# A nanobody against a Sphingomonas DUF2218 protein

The surface this nanobody covers on its target, a DUF2218 domain-containing protein from Sphingomonas, is mostly helical, with adjoining loops. It mixes arginines and histidines with aromatic side chains.

Target sequence: MTNQCEGRVATASASRYLQQLCKHWSRRFAVEFDAATGRVPFDNGAVLELTAHDDSLALVLSVPTDGNDDRMRGVVEEHLNRFAFREAPLPFEWQEWKVNGHD

Starting nanobody: QVQLQESGGGLVQAGGSLRLSCAASGTIISDFWMGWYRQAPGKERELVAGIEDDGETGYADSVKSRFTISRDNAKNTVYLQMNSLKPEDTAVYYCAADDIGSLEPLYWGQGTQVTVSS

Here is the predicted structure of the unmutated complex.
Amino acid sequence: MTNQCEGRVATASASRYLQQLCKHWSRRFAVEFDAATGRVPFDNGAVLELTAHDDSLALVLSVPTDGNDDRMRGVVEEHLNRFAFREAPLPFEWQEWKVNGHD
Amino acid sequence: QVQLQESGGGLVQAGGSLRLSCAASGTIISDFWMGWYRQAPGKERELVAGIEDDGETGYADSVKSRFTISRDNAKNTVYLQMNSLKPEDTAVYYCAADDIGSLEPLYWGQGTQVTVSS
């Protein structure tokens, strides 16, 4: 059982940030990515999925129901802001957390 | 326990150069992402330069081509070479370290003051 949060960042550089972030975390996690999509499976059971569009970066963050929701969202924001320091702070738009019943 | 100690700051005239050093102790940083941040009075702390464990680098546009980040893993040390300094570069400069994959906050040094006079 996981909580899931959808987010979006308006940016013209979505693919660049996706690839930089995925390459960074591929040093420790079994990341799969290309220029348009990425999937980062963290070792605490959380998963980040990224989709690059021409004018935005779409995010889906899934976190086990163990109280790490806000922490993991903060980790994602800090890392993206790190790679996007020309335009940081990025304008993150997150939807409400939802319980996700499929594992 | 990771400790980061910056050195090399000081007062310099515009157009001059400084080299900052960040010596790490308590761990080996060869597998870390390392960065230099700066904070001018009344402003937020900003990332200036970063270097990955494999040596890949990135820079803020305001310092591109003037600043160079490098690492010497044998000395457990990261450097920031700052050339063609401008008064706008005046700030406290902080070294930061990310143990990639730990998912913990960055480690921070105490900072070193750089003052560029016109």
């Amino acid at each position: 059982m996981t909580n899931q949060c959808e987010g979006r960042v308006a940016t013209a550089s979505a693919s660049r940030y996706l690839q930089q972030l995925c390459k960074h975390w591929s040093r420790r996690f079994a990341v799969e990515f290309d220029a348009a999509t990425g999937r980062v499976p963290f070792d605490n059971g959380a998963v980040l999925e990224l989709t690059a569009h021409d004018d935005s970066l779409a995010l889906v963050l899934s976190v086990p129901t163990d109280g790490n929701d806000d922490r993991m969202r903060g980790v994602v924001e800090e890392h993206l802001n790190r790679f996007a320091f020309r335009e940081a702070p990025l304008p993150f738009e997150w939807q409400e957390w939802k319980v996700n019943g499929h594992d | 326990q990771v400790q980061l100690q910056e050195s090399g700051g000081g007062l310099v005239q515009a157009g001059g150069s400084l080299r900052l050093s960040c010596a790490a102790s308590g761990t080996i940083i060869s597998d870390f992402w390392m960065g230099w941040y700066r904070q001018a009075p009344g402003k937020e702390r900003e990332l200036v330069a970063g270097i990955e464990d494999d040596g890949e680098t990135g820079y803020a546009d305001s310092v591109k081509s003037r600043f160079t980040i490098s690492r010497d893993n044998a000395k457990n040390t990261v450097y920031l070479q700052m050339n063609s300094l401008k008064p706008e570069d005046t700030a406290v400069y902080y070294c930061a370290a990310d143990d990639i994959g730990s998912l913990e906050p960055l480690y921070w040094g105490q900072g070193t003051q750089v003052t560029v006079s016109s």

Numbering runs sequentially along each chain rather than by an antibody scheme. All structures and binding changes here are computed predictions, not observations. Each candidate is built on, and compared with, the incumbent: the best design so far.

## D98L

How would you classify the effect of D98L on affinity: enhancing, neutral or detrimental?

Prediction: Strongly detrimental. In the incumbent, CDR3's Asp98 forms a salt bridge with target Arg82 and a hydrogen bond with target His79. Leucine can make neither, which may explain why no reliable binding mode emerges.

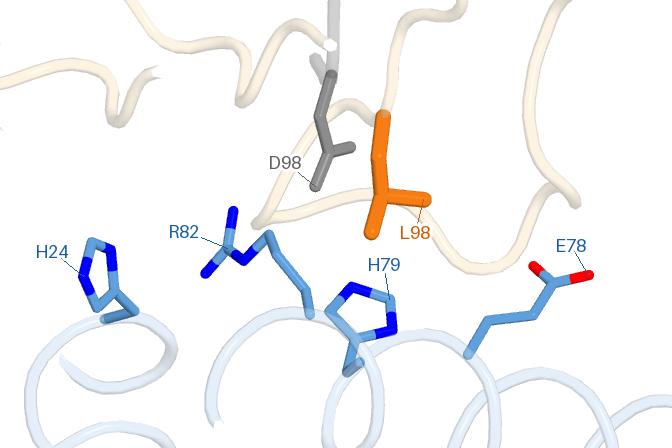
D98L beside target His24, Glu78, His79 and Arg82, with the old side chain gray, the new one orange and target residues blue. Throughout, dashed lines are the polar contacts of just the one model drawn; the discussion ignores those that don't recur across predictions.

## I28T/I100V/P105K

Would I28T/I100V/P105K make the binder better?

Prediction: Probably not; it looks worse. CDR3's Ile100 rests against target His24, Arg27 and Arg28, with a backbone hydrogen bond to Arg28. The smaller valine touches only His24 and Trp25. Binder positions 28 and 105 make no lasting contact before or after. Binder Asp31 gains a salt bridge to Arg27 as Asp54 loses one, and Leu103 loses its backbone bond to target Arg71. No single replacement can be blamed.

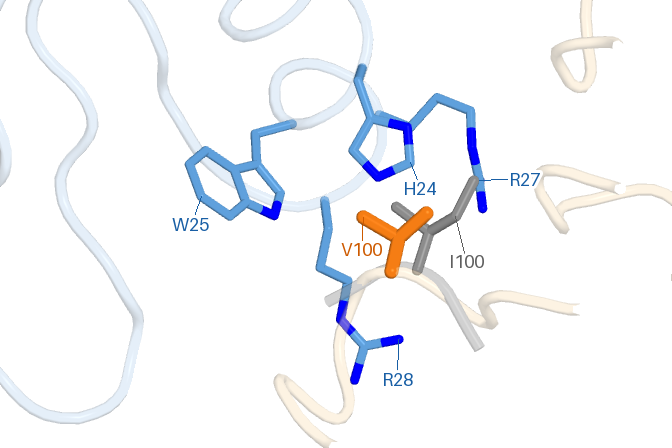
I100V beside target His24, Trp25, Arg27 and Arg28.

## D31N/W33M/I100Q

Is binding diminished in the D31N/W33M/I100Q variant?

Prediction: Yes, greatly, and its placement is uncertain. In the incumbent's CDR1, Asp31 only grazes target Arg28, but Trp33 lies against target His24 and Arg82. Losing that broad ring could be costly, as could making Ile100 polar.

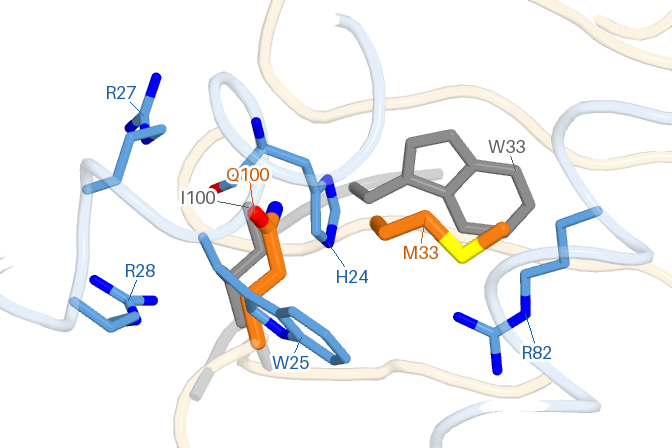
I100Q and W33M with target His24, Trp25, Arg27, Arg28 and Arg82.

## W33D/E56D/D98T

Is W33D/E56D/D98T enhancing, neutral or detrimental for affinity?

Prediction: Severely detrimental, with no dependable pose. The candidate removes the Trp33 ring and the Asp98 charge, both of which meet target Arg82. It also shortens CDR2's Glu56, the partner of target Lys23, though that replacement preserves the charge.

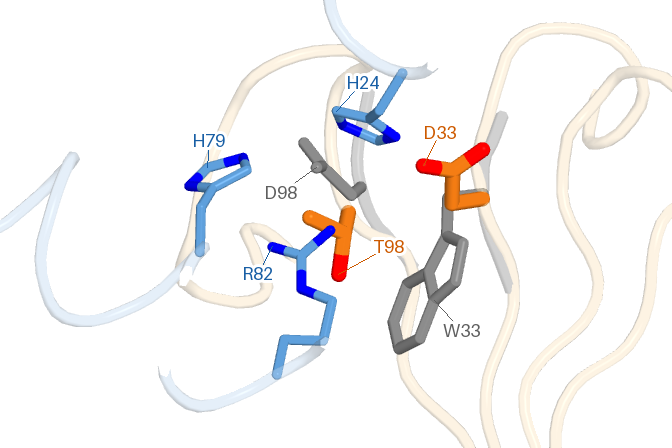
D98T and W33D laid onto the incumbent's pose, near target His24, His79 and Arg82.

## D31L/D99M/I100L

Would D31L/D99M/I100L improve the binder?

Prediction: Probably not; it looks far worse and finds no clear docking position. All three original residues touch target Arg28, Asp99 through a salt bridge. Trading two acids for hydrophobic side chains plausibly suits this positive patch poorly.

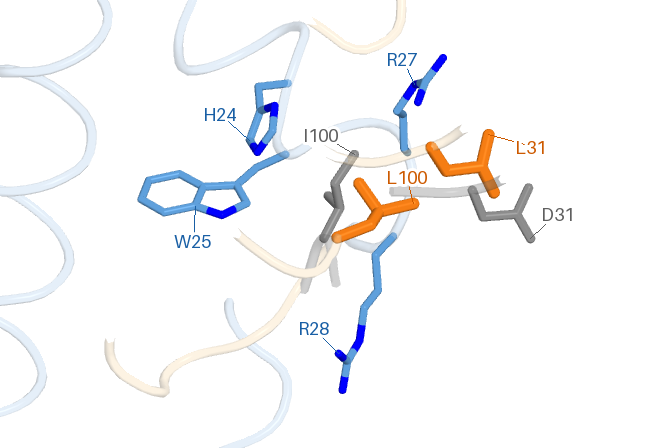
I100L and D31L near target His24, Trp25, Arg27 and Arg28.

## D53S/D99T/I100L

Does D53S/D99T/I100L diminish binding?

Prediction: Yes, it does. In CDR2, Ser53 makes a hydrogen bond to target Arg27 in place of Asp53's salt bridge. Thr99 loses the bridge to Arg28, and Leu100 keeps only its packing against that arginine. Binder Ser102 gains a hydrogen bond to target Asp43, but Trp33 leaves target His24, and Leu103 leaves target Phe29 and Phe42. The reduced packing may matter, though its cause is not isolated.

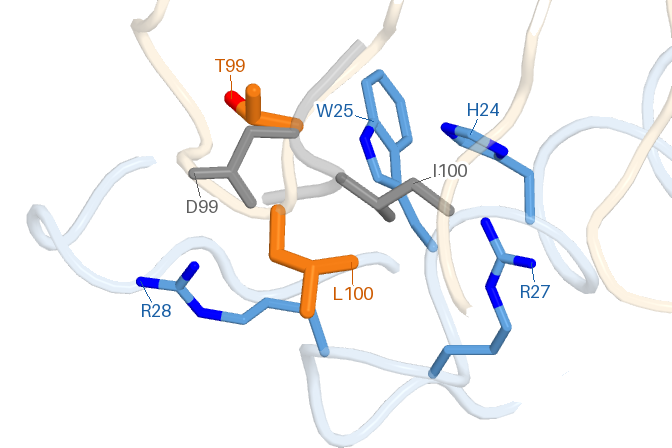
I100L and D99T near target His24, Trp25, Arg27 and Arg28.

## W33D/E52Y/L103H

Where does W33D/E52Y/L103H fall: enhancing, neutral or detrimental?

Prediction: Highly detrimental, leaving the complex poorly defined. Besides removing Trp33, it replaces CDR2's Glu52, which hydrogen-bonds to target His24, and CDR3's Leu103, which nestles against target Phe29, Phe42 and Met72. Polar histidine is probably a poor match for that greasy cluster.

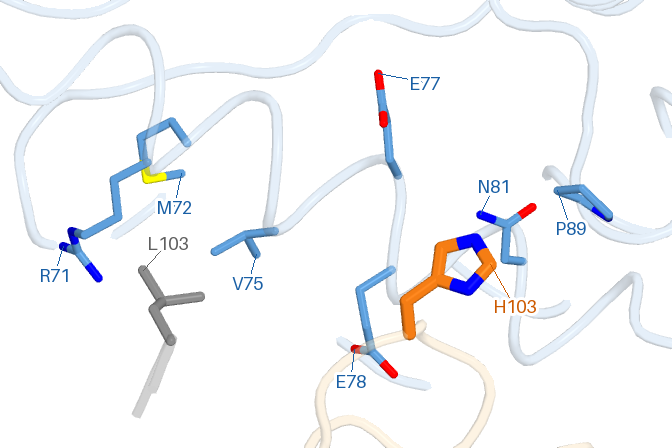
L103H laid onto the incumbent's pose, with target residues including Arg71, Met72 and Val75.

## E52D

Would E52D make a better binder?

Prediction: Probably not; it looks much worse, with no trustworthy pose. Aspartate keeps the charge but is one methylene shorter. Since binder Glu52 bonds to target His24 and lies against His24 and Arg27, reach seems to matter here.

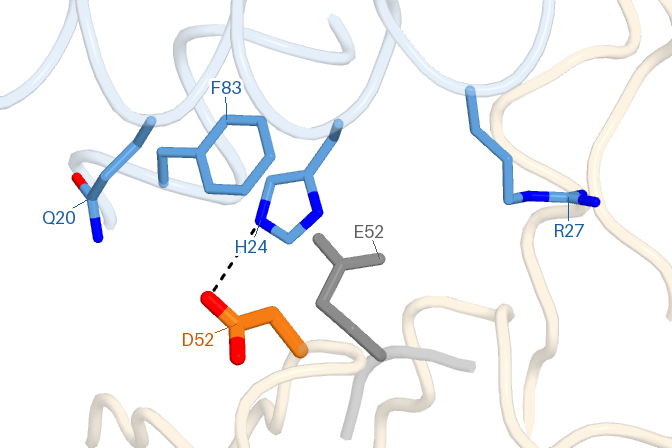
E52D among target Gln20, His24, Arg27 and Phe83.

## Y59W/D98Y/I100L

Is binding weakened in the Y59W/D98Y/I100L variant?

Prediction: Yes, sharply, and no convincing arrangement appears. CDR2's Tyr59 merely brushes target Phe85, while Ile100 is well packed. Tyrosine at binder position 98 cannot keep the salt bridge to target Arg82, a likely contributor given the D98L result.

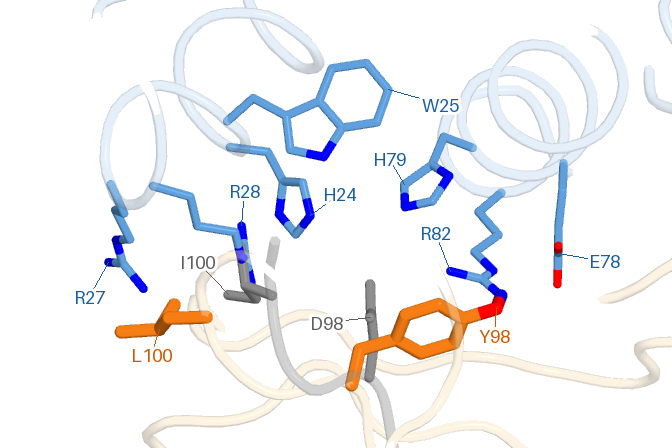
I100L and D98Y with target residues including His24, Arg28, His79 and Arg82.

## E52D/D99G/S102D

Is the effect of E52D/D99G/S102D enhancing, neutral or detrimental?

Prediction: Strongly detrimental, with the pose unresolved. E52D is already damaging alone, and glycine gives up Asp99's bridge to target Arg28. A new acid at CDR3 position 102, where serine has no steady partner, brings no rescue.

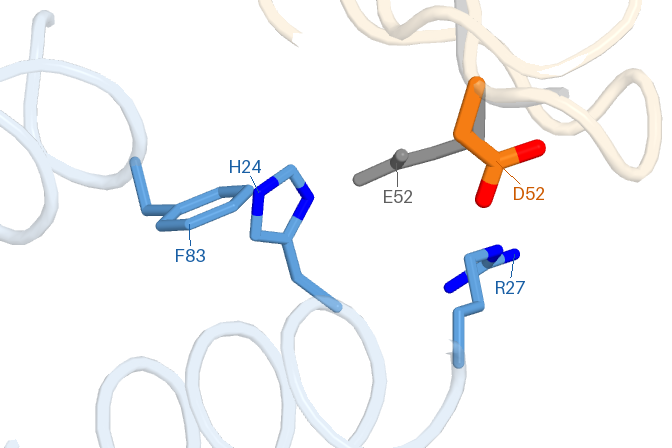
E52D laid onto the incumbent's pose, near target His24, Arg27 and Phe83.

## D98K

Would D98K leave the binder better off?

Prediction: Probably not; it looks far worse and cannot be placed reliably. Lysine puts a positive charge where the binder's aspartate pairs with target Arg82, so attraction presumably becomes repulsion.

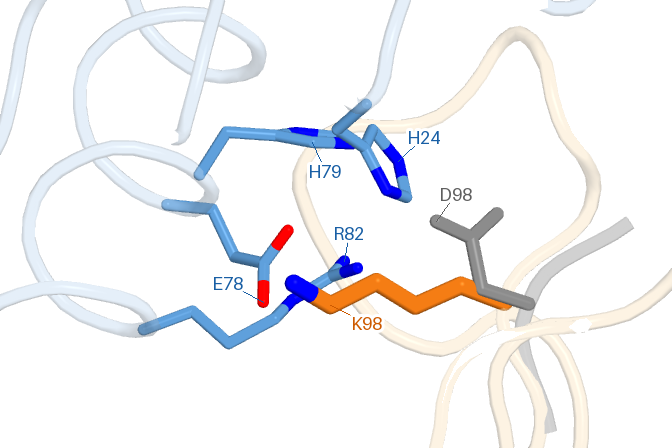
D98K laid onto the incumbent's pose, near target His24, Glu78, His79 and Arg82.

## D53T/L103G/L106W

Is binding reduced by D53T/L103G/L106W?

Prediction: Yes, drastically, with no settled binding mode. Threonine removes Asp53's charge beside target Arg27, and tryptophan enlarges CDR3's Leu106, which only skims target Glu78 and Arg82. Glycine strips Leu103's side chain from the hydrophobic cluster, plausibly the greatest loss.

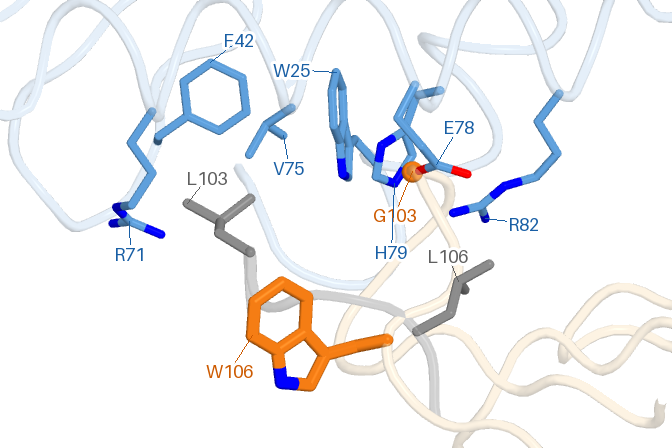
L103G and L106W laid onto the incumbent's pose, with target residues including Phe42, Val75, Glu78 and Arg82.

## E52D/I100T/G101F

How should E52D/I100T/G101F be classed: enhancing, neutral or detrimental?

Prediction: Severely detrimental, and the docking is uncertain. Ile100 becomes smaller and more polar, while Gly101, lightly touching target Arg28 and Phe29, gains a bulky ring. Because E52D could suffice to explain the result, we learn little about either CDR3 replacement.

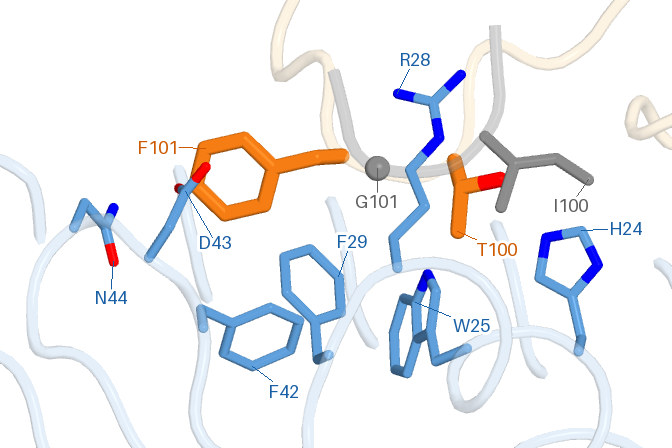
I100T and G101F with target residues including His24, Arg28, Phe29 and Phe42.

## D98Y/S102Y/L103F

Would D98Y/S102Y/L103F give a better binder?

Prediction: Probably not; it looks much worse, without a credible pose. Three rings enter CDR3. Phenylalanine keeps position 103 hydrophobic but may crowd it, and the bridge from Asp98 to target Arg82 is again sacrificed.

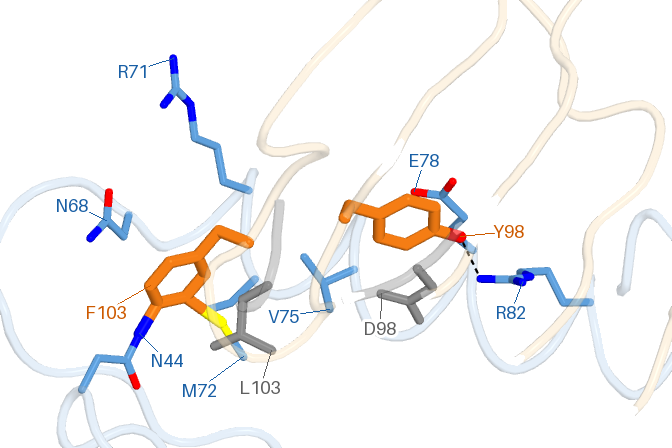
L103F and D98Y with target residues including Arg71, Met72, Val75 and Arg82.

## E104D

Is binding diminished in the E104D variant?

Prediction: Yes, diminished. CDR3's Glu104 hardly meets target Arg71, whereas aspartate forms a salt bridge with it. The contacts do not explain the decline, and an added bridge evidently guarantees nothing.

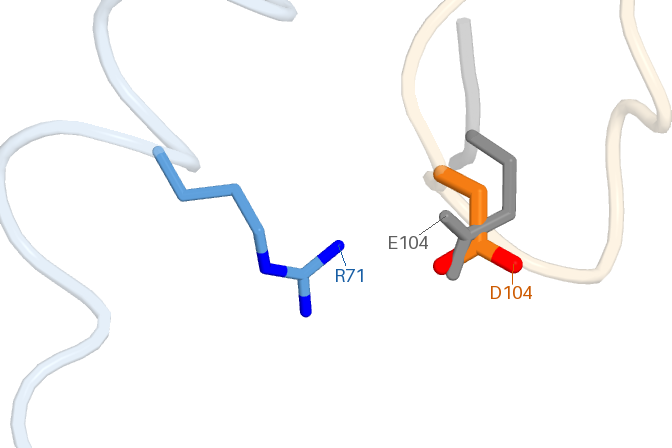
E104D beside target Arg71.

## E56D/I100P/S102R

Would you call E56D/I100P/S102R enhancing, neutral or detrimental?

Prediction: Enhancing, and it becomes the incumbent. Asp56 keeps the bridge to target Lys23, and Arg102 has no steady partner. Pro100 still lies against target His24 and Arg27, but the backbone hydrogen bond moves from Arg28 to Trp25. Proline may stiffen CDR3 helpfully, although the credit cannot be divided.

Nearby, binder Asp31 gains a bridge to target Arg28. Target His24 exchanges its contacts with Trp33 and Glu52 for a hydrogen bond to Asp98, and Glu52 now reaches target Phe83.

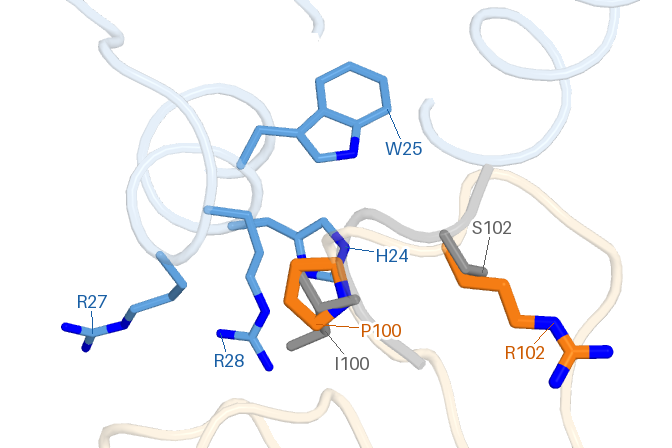
I100P and S102R near target His24, Trp25, Arg27 and Arg28.

## D53S

Would D53S make this incumbent better?

Prediction: Probably, yes, by a wide margin, and it is carried forward. Ser53 gives up the salt bridge to target Arg27 and only grazes it. Binder Asp31 takes over that pairing, while Trp33 gains contact with target Phe83. Removing one of several neighboring acids may let the loops settle better. The same replacement appears in the weaker D53S/D99T/I100L candidate, so a poor combination need not condemn each member.

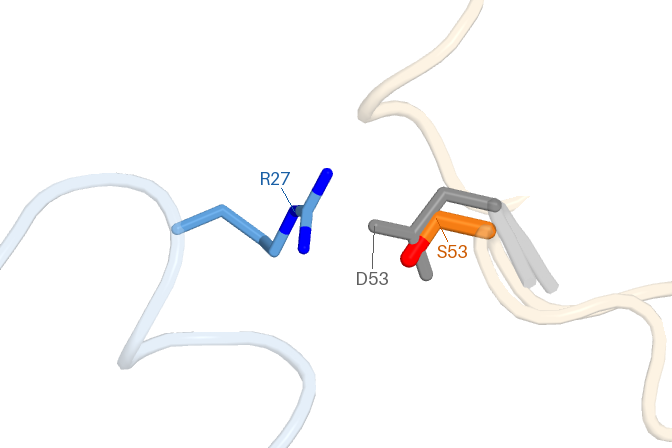
D53S beside target Arg27.

## What this target wants

The best design carries D53S/E56D/I100P/S102R. It is predicted to bind far better than the start, with a confidently modelled interface.

Final nanobody: QVQLQESGGGLVQAGGSLRLSCAASGTIISDFWMGWYRQAPGKERELVAGIESDGDTGYADSVKSRFTISRDNAKNTVYLQMNSLKPEDTAVYYCAADDPGRLEPLYWGQGTQVTVSS

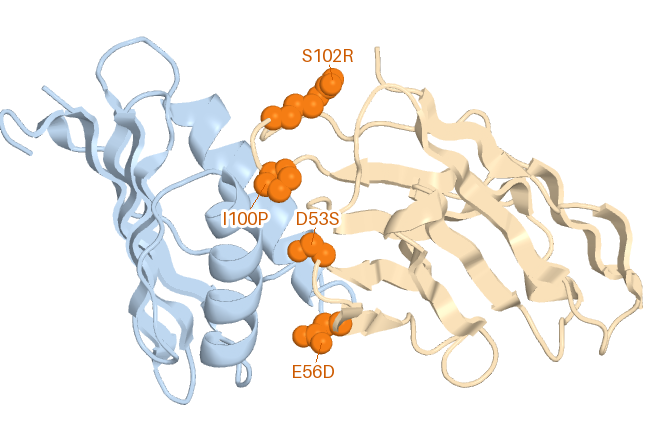
The final complex, with the target pale blue, the binder pale orange and side chains that differ from the start as orange spheres.

The predictions favor well-placed acids facing the target's positive charges. Single replacements argue most clearly for binder Asp98, which engages target His24, His79 and Arg82, and for full-length Glu52, which finally reaches target Gln20, Lys23 and Phe83. Binder Asp31 pairs with target Arg27, Asp54 and Asp56 with Lys23, Asp61 with Arg86, and Glu104 with Arg71.

They also favor hydrophobic packing, though this evidence comes from combined replacements. Binder Trp33 covers target Arg82 and Phe83, Pro100 fits against His24, Arg27 and Arg28, and Leu103 sits among Trp25, Phe29, Phe42, Met72 and Val75.

On these predictions, avoid neutralizing or reversing the binder's charge at 98, shortening the glutamates at 52 and 104, or giving up the side chains at 33 and 103. Nor should every basic residue attract another acid: at binder position 53, the final design fares better with a small, neutral serine.